User: How does this nanobody sit on its target, a DUF2442 domain-containing protein from Hyphomicrobiales?

Target: MKRPLHILTAEAVIPGVLKVVWSDGYEGIVDIRGLMKAGPVFKPLQDADYFRSVKVDAFGHSIYWGEEYAEDVDFGCDRLREMAEDQAALLAKAS

Starting nanobody: QVQLQESGGGLVQPGGSLRLSCAASGTTVSRYTMGWYRQAPGKERELVASIYSDGVTYYAESVEGRFTISRDNVKNTLYLQMNSLKPEDTAMYYCRDYYYNSWGQGTQVTVSS

Modelled complex:
């Protein structure tokens, strides 16, 4: 592998929920609605239009809203992957 | 809160060597992917090297064979050994944590005769 694991795409599927594709071919759903309720830093994401404006950084190593490097709301690639895998595992246990 | 602090930059002649350090707190350097980036004046920041949690490494083509990324889990510190330095390597160097998306403040490397 020439580059480390990185994000290829991230898009809003509904307010507070992302579909993310990584360079290893994994596709996952990441639900952050709980964070949006509990954390004041995430409150701006409750605006659906703003949430849809999510971007992937130039390296694919984070997603962010607002300006890159501006300490706005973001998630690192590894955190986003862990969230996707943890949430998928919880759904499998519930079934 | 994650804090990353780079050190080890300086002025060096072409062909010289430096070792950069990135001391971490609030995260464990071996648990998640860590990386070194650089940004020269007037240029975009670029990825230099990364190290996976399993120890697999990645290097930009421009530095492969000259730079080595490593870590010390006891000191919780990430390293970049830079050998055979060229004027083109002059930049501010940053470490980055890929889980918390934290950056250090940077350390300047200047390669000049």

Reply: All structures and binding outcomes here are computed, not measured. Numbering is sequential along each chain, with no antibody scheme.

In the binder's CDR3, Arg96 forms a salt bridge with target Asp57, Tyr98 and Tyr99 make backbone hydrogen bonds with target Gly76, Cys77 and Asp78, and Asn101 meets target Asp74. CDR2 lies against the target's N-terminal loop around Pro4, while CDR1 reaches its helical residues Asp78 and Glu82. The nanobody framework covers target Phe59, His61 and Tyr69.

User: Binder Asn101 rests against target Ser62 and hydrogen-bonds to Asp74. Can the Asn101Gly variant out-bind the starting design?

Reply: No, it is predicted to fall short, and the start remains the working design. The variant cannot be placed reliably on the target. Glycine removes the amide and loosens the backbone, and either could account for the loss.

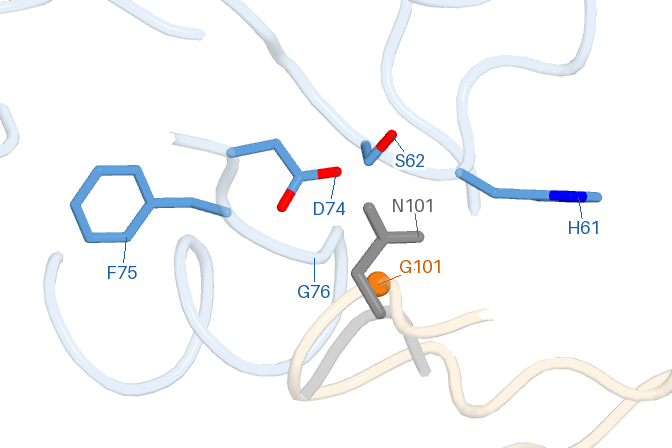
Asn101Gly near target Ser62 and Asp74, with the old side chain in gray, the new residue in orange and target residues in blue. The close-ups each come from a single predicted structure, whose polar contacts are dashed; the text follows the consensus of the predictions, so the two can differ.

User: Binder Ser50, in CDR2, lies against target Pro4. Predict the consequence of Ser50Asp for target engagement.

Reply: Stronger engagement is predicted, so Asp50 joins the working design. It only grazes target Pro4 and His61, which does not explain the gain. Its negative charge may suit the nearby target Arg3.

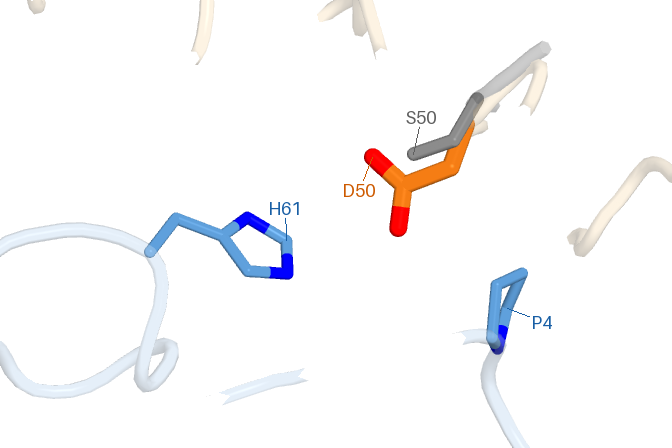
Ser50Asp beside target Pro4 and His61.

User: Binder Tyr98 packs against and hydrogen-bonds to target His61, while its backbone pairs with Cys77 and Asp78. What would you expect Tyr98Gly to do to binding strength, if anything?

Reply: I would expect it to weaken binding greatly. The backbone bonds survive, and binder Tyr37 and Asp50 pick up contacts with target His61, but these apparently cannot replace the tyrosine side chain.

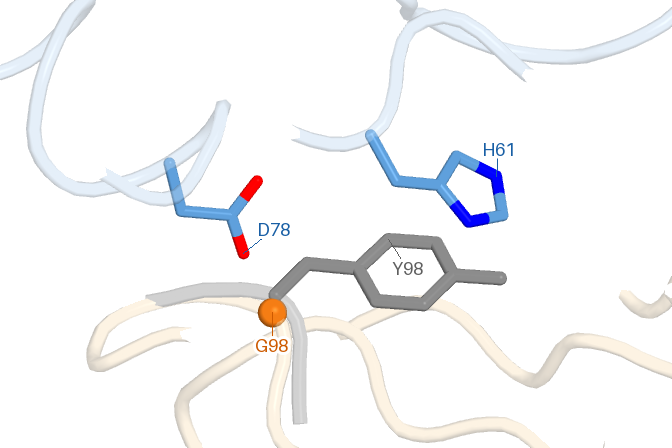
Tyr98Gly with target His61 and Asp78.

User: Binder Thr57, in CDR2, has no lasting contact, Arg96 meets target Asp57, His61 and Ser62, and Tyr98 also holds His61. Would the nanobody bind better or worse after Thr57Val/Arg96Asn/Tyr98His?

Reply: Far worse, by prediction, with no dependable bound arrangement. Losing the arginine's charge and the tyrosine's ring together is a plausible cause, though this variant cannot separate the three substitutions.

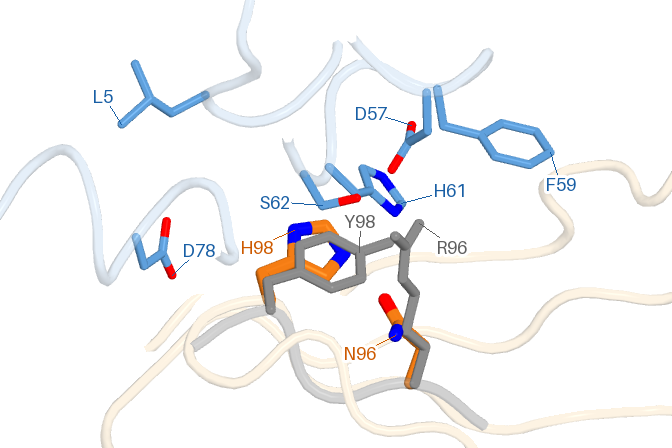
Arg96Asn and Tyr98His among target Asp57, His61, Ser62 and Asp78.

User: Binder Tyr52, in CDR2, leans on target Pro4. What consequence does Tyr52Thr have for binding?

Reply: Predicted binding becomes stronger, and Thr52 is carried forward. It still meets target Pro4, and binder Asp50 now settles against that proline too, while binder Tyr32 eases off target Asp78. The smaller side chain may let CDR2 fit the N-terminal loop more closely.

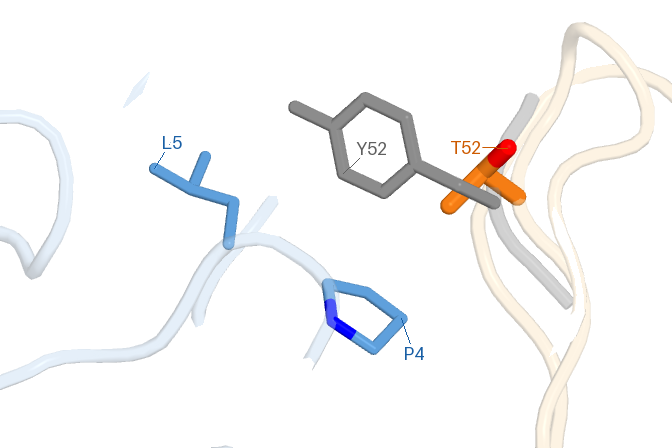
Tyr52Thr next to target Pro4 and Leu5.

User: Binder Thr28 and Ser30 in CDR1 and Val56 in CDR2 make no persistent target contact. Does Thr28Ile/Ser30Asn/Val56Ile weaken the interaction?

Reply: No, the modelled interaction tightens, and all three enter the working design. Ile28 and Asn30 still lack a steady partner, and Ile56 just brushes target Pro4. The contacts offer little explanation, and no single substitution can take the credit.

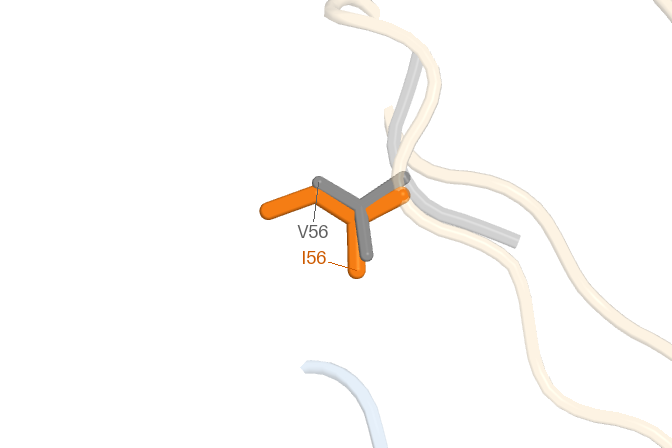
Val56Ile, with no target residue close enough to be drawn.

User: Binder Tyr99 pairs its backbone with target Gly76, lies across Asp78, Arg79 and Glu82, and hydrogen-bonds to that glutamate. Can Tyr99Ser out-bind the working design?

Reply: No, it falls far short in the prediction, and its position on the target is uncertain. Serine keeps a hydroxyl but is probably too short to cover the helix or reach target Glu82.

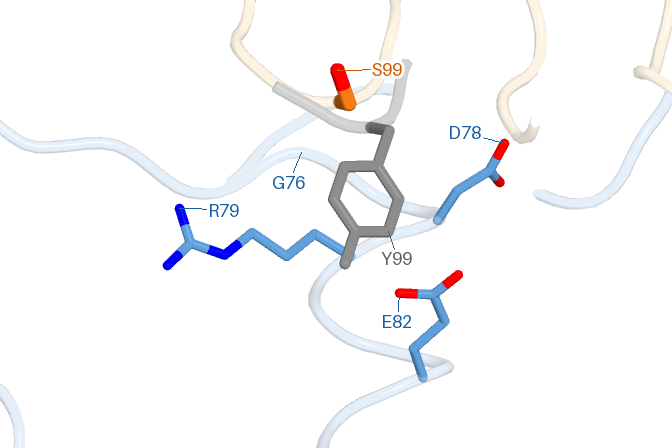
Tyr99Ser with target Gly76, Asp78, Arg79 and Glu82.

User: Binder Tyr32 skims target Asp78, while binder Asp50 rests on target Pro4 and binder Ile56 grazes it. Predict how Tyr32Leu/Asp50Glu/Ile56Val affects engagement.

Reply: Essentially no change is predicted, so the working design stays. Glu50 keeps the proline contact and adds a salt bridge to target Arg3 and a hydrogen bond to His61. Binder Arg31 gains contact with target Asp78 and a salt bridge to Glu85, and binder Leu32 still skims Asp78. However, Val56 leaves the target and binder Tyr98 loses its hydrogen bond to target His61. Gains and losses may cancel.

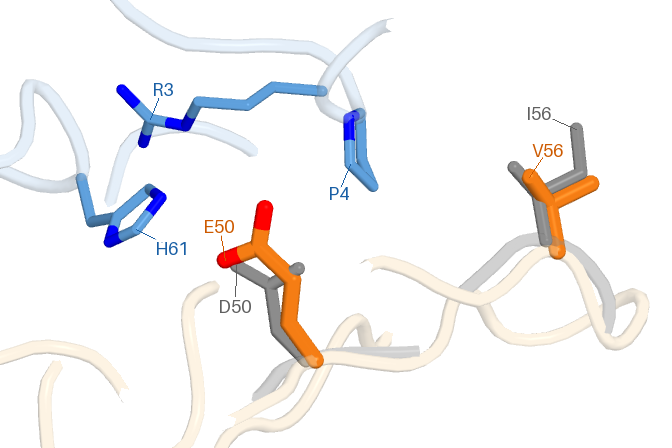
Asp50Glu and Ile56Val with target Arg3, Pro4 and His61.

User: Binder Arg96 salt-bridges to target Asp57 and hydrogen-bonds to Ser62. What would you expect from Arg96Ser?

Reply: Much weaker binding is expected. Serine loses both links and bonds to target His61, which gives up its hydrogen bonds to binder Tyr37 and Tyr98. Even a new salt bridge from binder Asp50 to target Arg3 does not compensate, suggesting that the arginine's reach and charge matter.

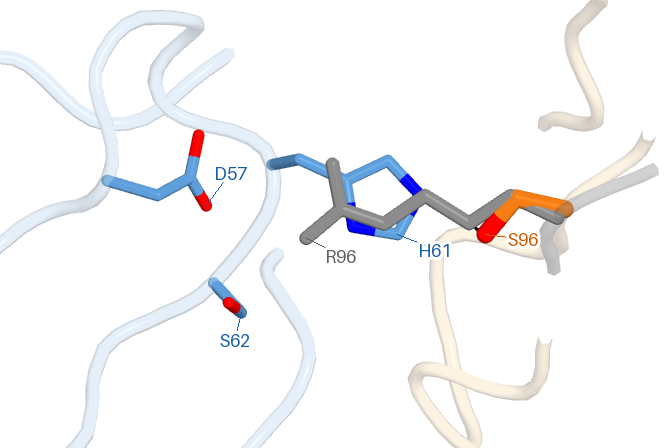
Arg96Ser with target Asp57, His61 and Ser62.

User: The ring of binder Tyr99 covers the target helix at Asp78, Arg79 and Glu82. Would binding be better or worse after Tyr99Asn?

Reply: Much worse, the prediction says, and no trustworthy complex emerges. Asparagine can form hydrogen bonds, but like serine it lacks the broad aromatic face that this helix seems to favor.

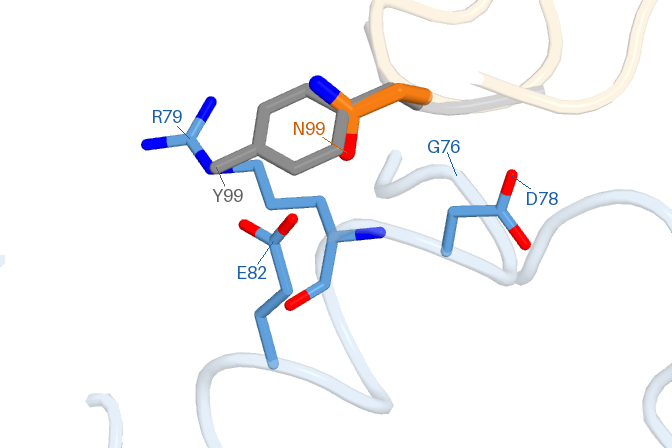
Tyr99Asn beside target Gly76, Asp78, Arg79 and Glu82.

User: Binder Tyr98 holds target His61 through packing and a hydrogen bond. What consequence does Tyr98His alone have?

Reply: Computed binding becomes much weaker. Histidine still lies against target His61 and keeps the backbone bonds to Cys77 and Asp78, but the hydrogen bond to His61 disappears. A smaller, more polar ring probably fills this site less well.

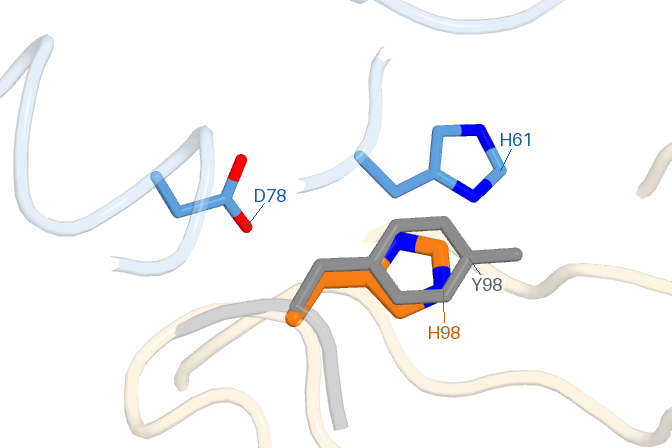
Tyr98His beside target His61 and Asp78.

User: Binder Arg96 links target Asp57 and Ser62. Does Arg96Tyr weaken the interaction?

Reply: Yes, it is predicted to weaken it sharply, leaving no reliable placement. Tyrosine is large but uncharged, so bulk seems a poor substitute for the salt bridge.

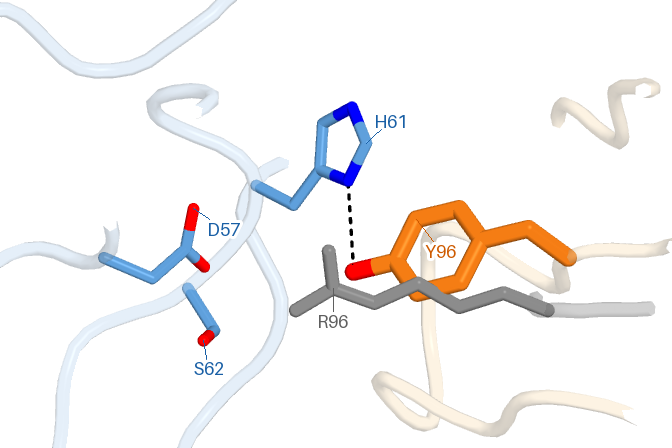
Arg96Tyr near target Asp57, His61 and Ser62.

User: Arg96Glu replaces that same partner of target Asp57 with an acid. Can this variant out-bind the working design?

Reply: No, its predicted binding falls far short. The geometry is too uncertain to read contacts from, but glutamate would be expected to repel the aspartate that arginine attracts.

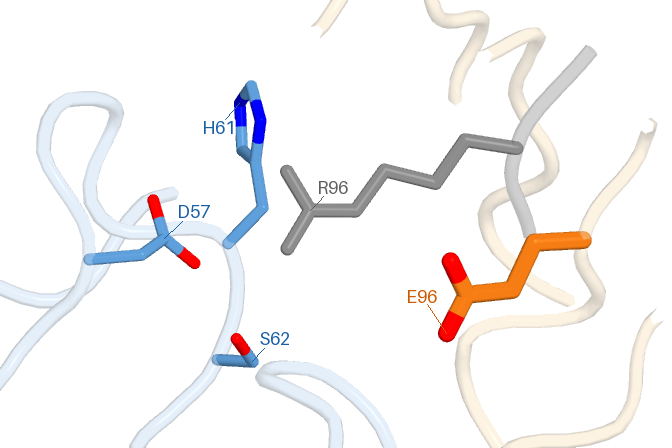
Arg96Glu near target Asp57, His61 and Ser62.

User: Binder Asp50 touches target Pro4, binder Arg96 holds target Asp57 and Ser62, and binder Asn101 bonds to target Asp74. Predict the effect of Asp50Leu/Arg96Lys/Asn101Ser on engagement.

Reply: Far weaker engagement is predicted. Leu50, Lys96 and Ser101 rest against target Pro4, His61 and Asp74 respectively, but the old salt bridge and hydrogen bonds are gone, even though lysine is positive. Binder Tyr98 also loses its bond to target His61. The lost polar links probably matter, though no one substitution can be blamed.

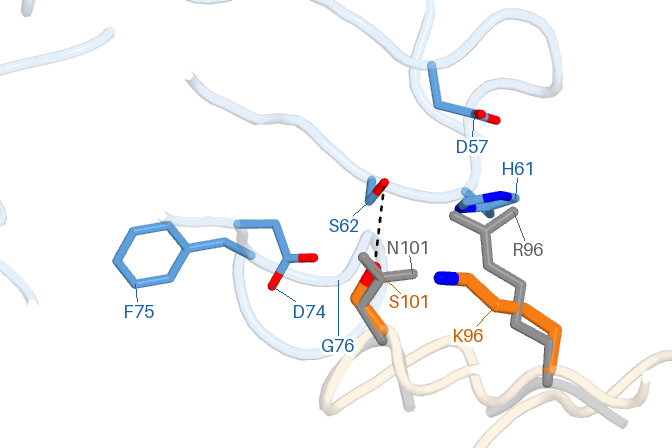
Arg96Lys and Asn101Ser with target Asp57, His61, Ser62 and Asp74.

User: With binder Asp50 sitting against target Pro4, what would you expect Asp50Gln to do to binding?

Reply: I would expect it to weaken binding severely. Glutamine keeps the proline contact and adds a hydrogen bond to target His61, and binder Tyr37 and Tyr98 gain packing, so the contacts do not explain the drop. The missing negative charge near target Arg3 is a likely cause.

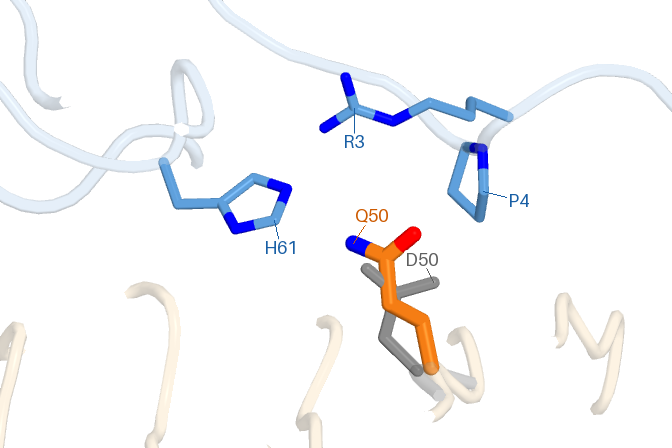
Asp50Gln with target Arg3, Pro4 and His61.

User: Binder Tyr58, in CDR2, lies on target Arg3 and Pro4, binder Tyr99 covers the helix, and binder Asn101 bonds to target Asp74. Would binding be better or worse after Tyr58Asn/Tyr99Trp/Asn101Asp?

Reply: Far worse, as modelled, with no convincing bound position. Asp101 may repel target Asp74, Trp99 may fit the helix poorly, and Asn58 gives up a ring, but their effects cannot be told apart.

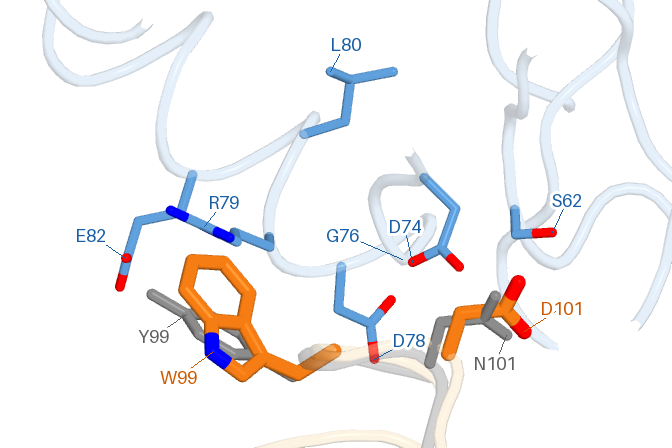
Tyr99Trp and Asn101Asp laid onto the earlier design's pose, near target Asp74, Asp78, Arg79 and Glu82.

User: Binder Arg31 and Tyr32, in CDR1, only brush target Asp78, and binder Asp50 rests on target Pro4. What consequence does Arg31Ser/Tyr32Leu/Asp50Glu have?

Reply: Predicted binding becomes stronger, and this is the new working design. Ser31 and Leu32 have no steady contact, while Glu50 salt-bridges to target Arg3, lies against Pro4 and hydrogen-bonds to His61. Binder Tyr37 and Tyr98 lose their hydrogen bonds to that histidine, and binder Thr33 loses its backbone bond to target Asp78.

The longer acid plausibly helps, yet Leu32 and Glu50 also appear in the earlier variant that ties. This one differs in carrying Ser31 and keeping Ile56, so one or both seem to contribute.

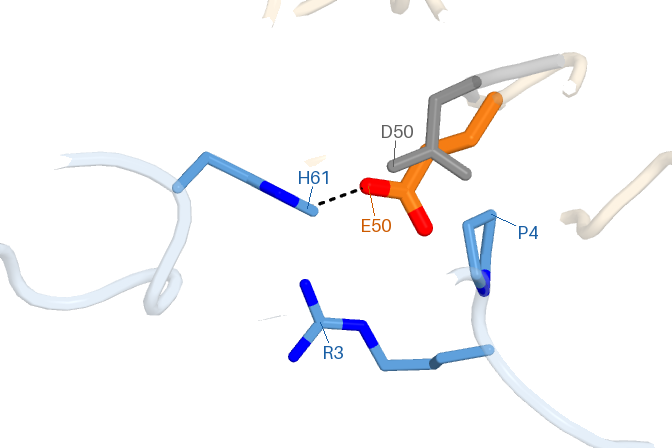
Asp50Glu beside target Arg3, Pro4 and His61.

User: Binder Glu50 now engages target Arg3, Pro4 and His61. Does Glu50Ser weaken the interaction?

Reply: Yes, the computed interaction weakens, so Glu50 stays. Serine keeps only the contact with target Pro4, and binder Thr52 slips off that proline, although binder Arg45 gains contact with target Phe59. This single substitution supports the inference that an acid suits position 50.

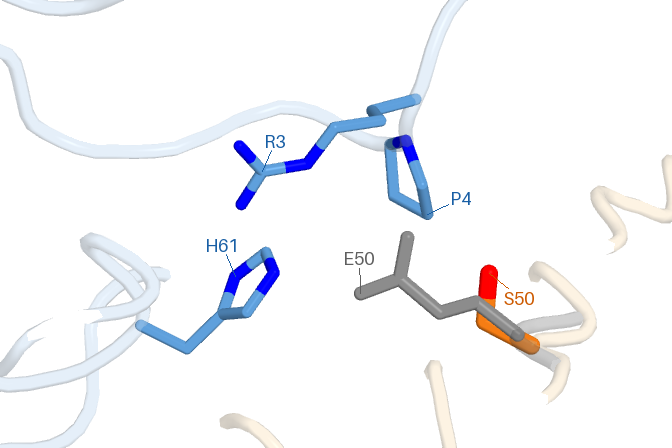
Glu50Ser beside target Arg3, Pro4 and His61.

User: Binder Tyr58 lies against target Arg3, binder Arg96 holds target Asp57 and Ser62, and both it and binder Tyr98 press on target His61. Can Tyr58Glu/Arg96Phe/Tyr98Asp out-bind the working design?

Reply: No, it is predicted to fall far short, and its placement is unresolved. Replacing Arg96 and Tyr98 probably suffices to explain that, given the single substitutions there, so little can be inferred about Glu58.

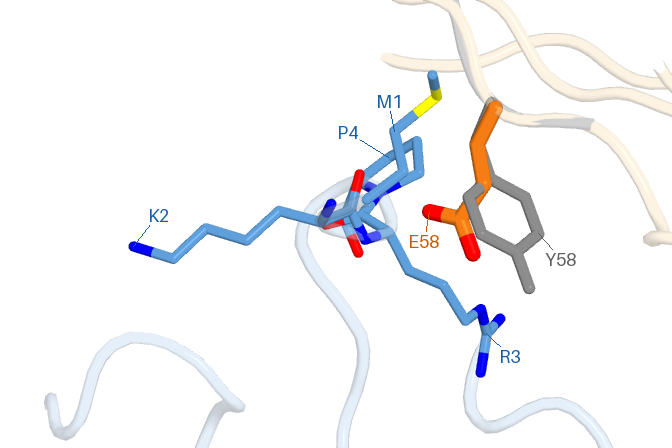
Tyr58Glu laid onto the earlier design's pose, near target Met1, Lys2, Arg3 and Pro4.

User: Which design comes out best overall?

Reply: The one carrying Thr28Ile/Ser30Asn/Arg31Ser/Tyr32Leu/Ser50Glu/Tyr52Thr/Val56Ile. It is predicted to bind far better than the start, with a confidently modelled interface.

Final nanobody: QVQLQESGGGLVQPGGSLRLSCAASGTIVNSLTMGWYRQAPGKERELVAEITSDGITYYAESVEGRFTISRDNVKNTLYLQMNSLKPEDTAMYYCRDYYYNSWGQGTQVTVSS

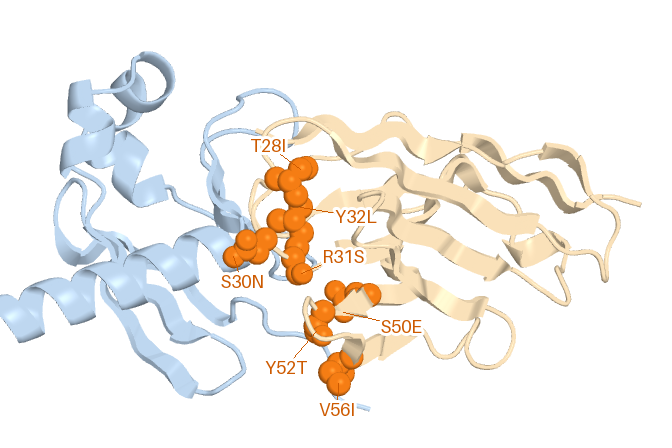
The whole final complex, with the target pale blue, the binder pale orange and the side chains that differ from the start as orange spheres.

User: What does this target want from a binder?

Reply: The predictions favor keeping the CDR3 contacts intact. That means arginine at binder position 96 to reach target Asp57 and Ser62, tyrosine at 98 against target His61, tyrosine at 99 across the target helix, and asparagine at 101 for target Asp74. Backbone pairing with target Gly76 to Asp78 appears insufficient without those side chains. Binder framework residues Tyr37 and Leu47 cover target Phe59, though no variant tests them.

In CDR2, the predictions favor an acid at 50, where glutamate reaches target Arg3 and His61, and the compact threonine over tyrosine at 52, beside target Pro4. The changes in CDR1 and at 56 are supported only in combination.

They argue against neutral residues at binder position 50, even ones that add contacts, against losing the arginine at 96, against smaller side chains at 98 or 99, and against glycine at 101.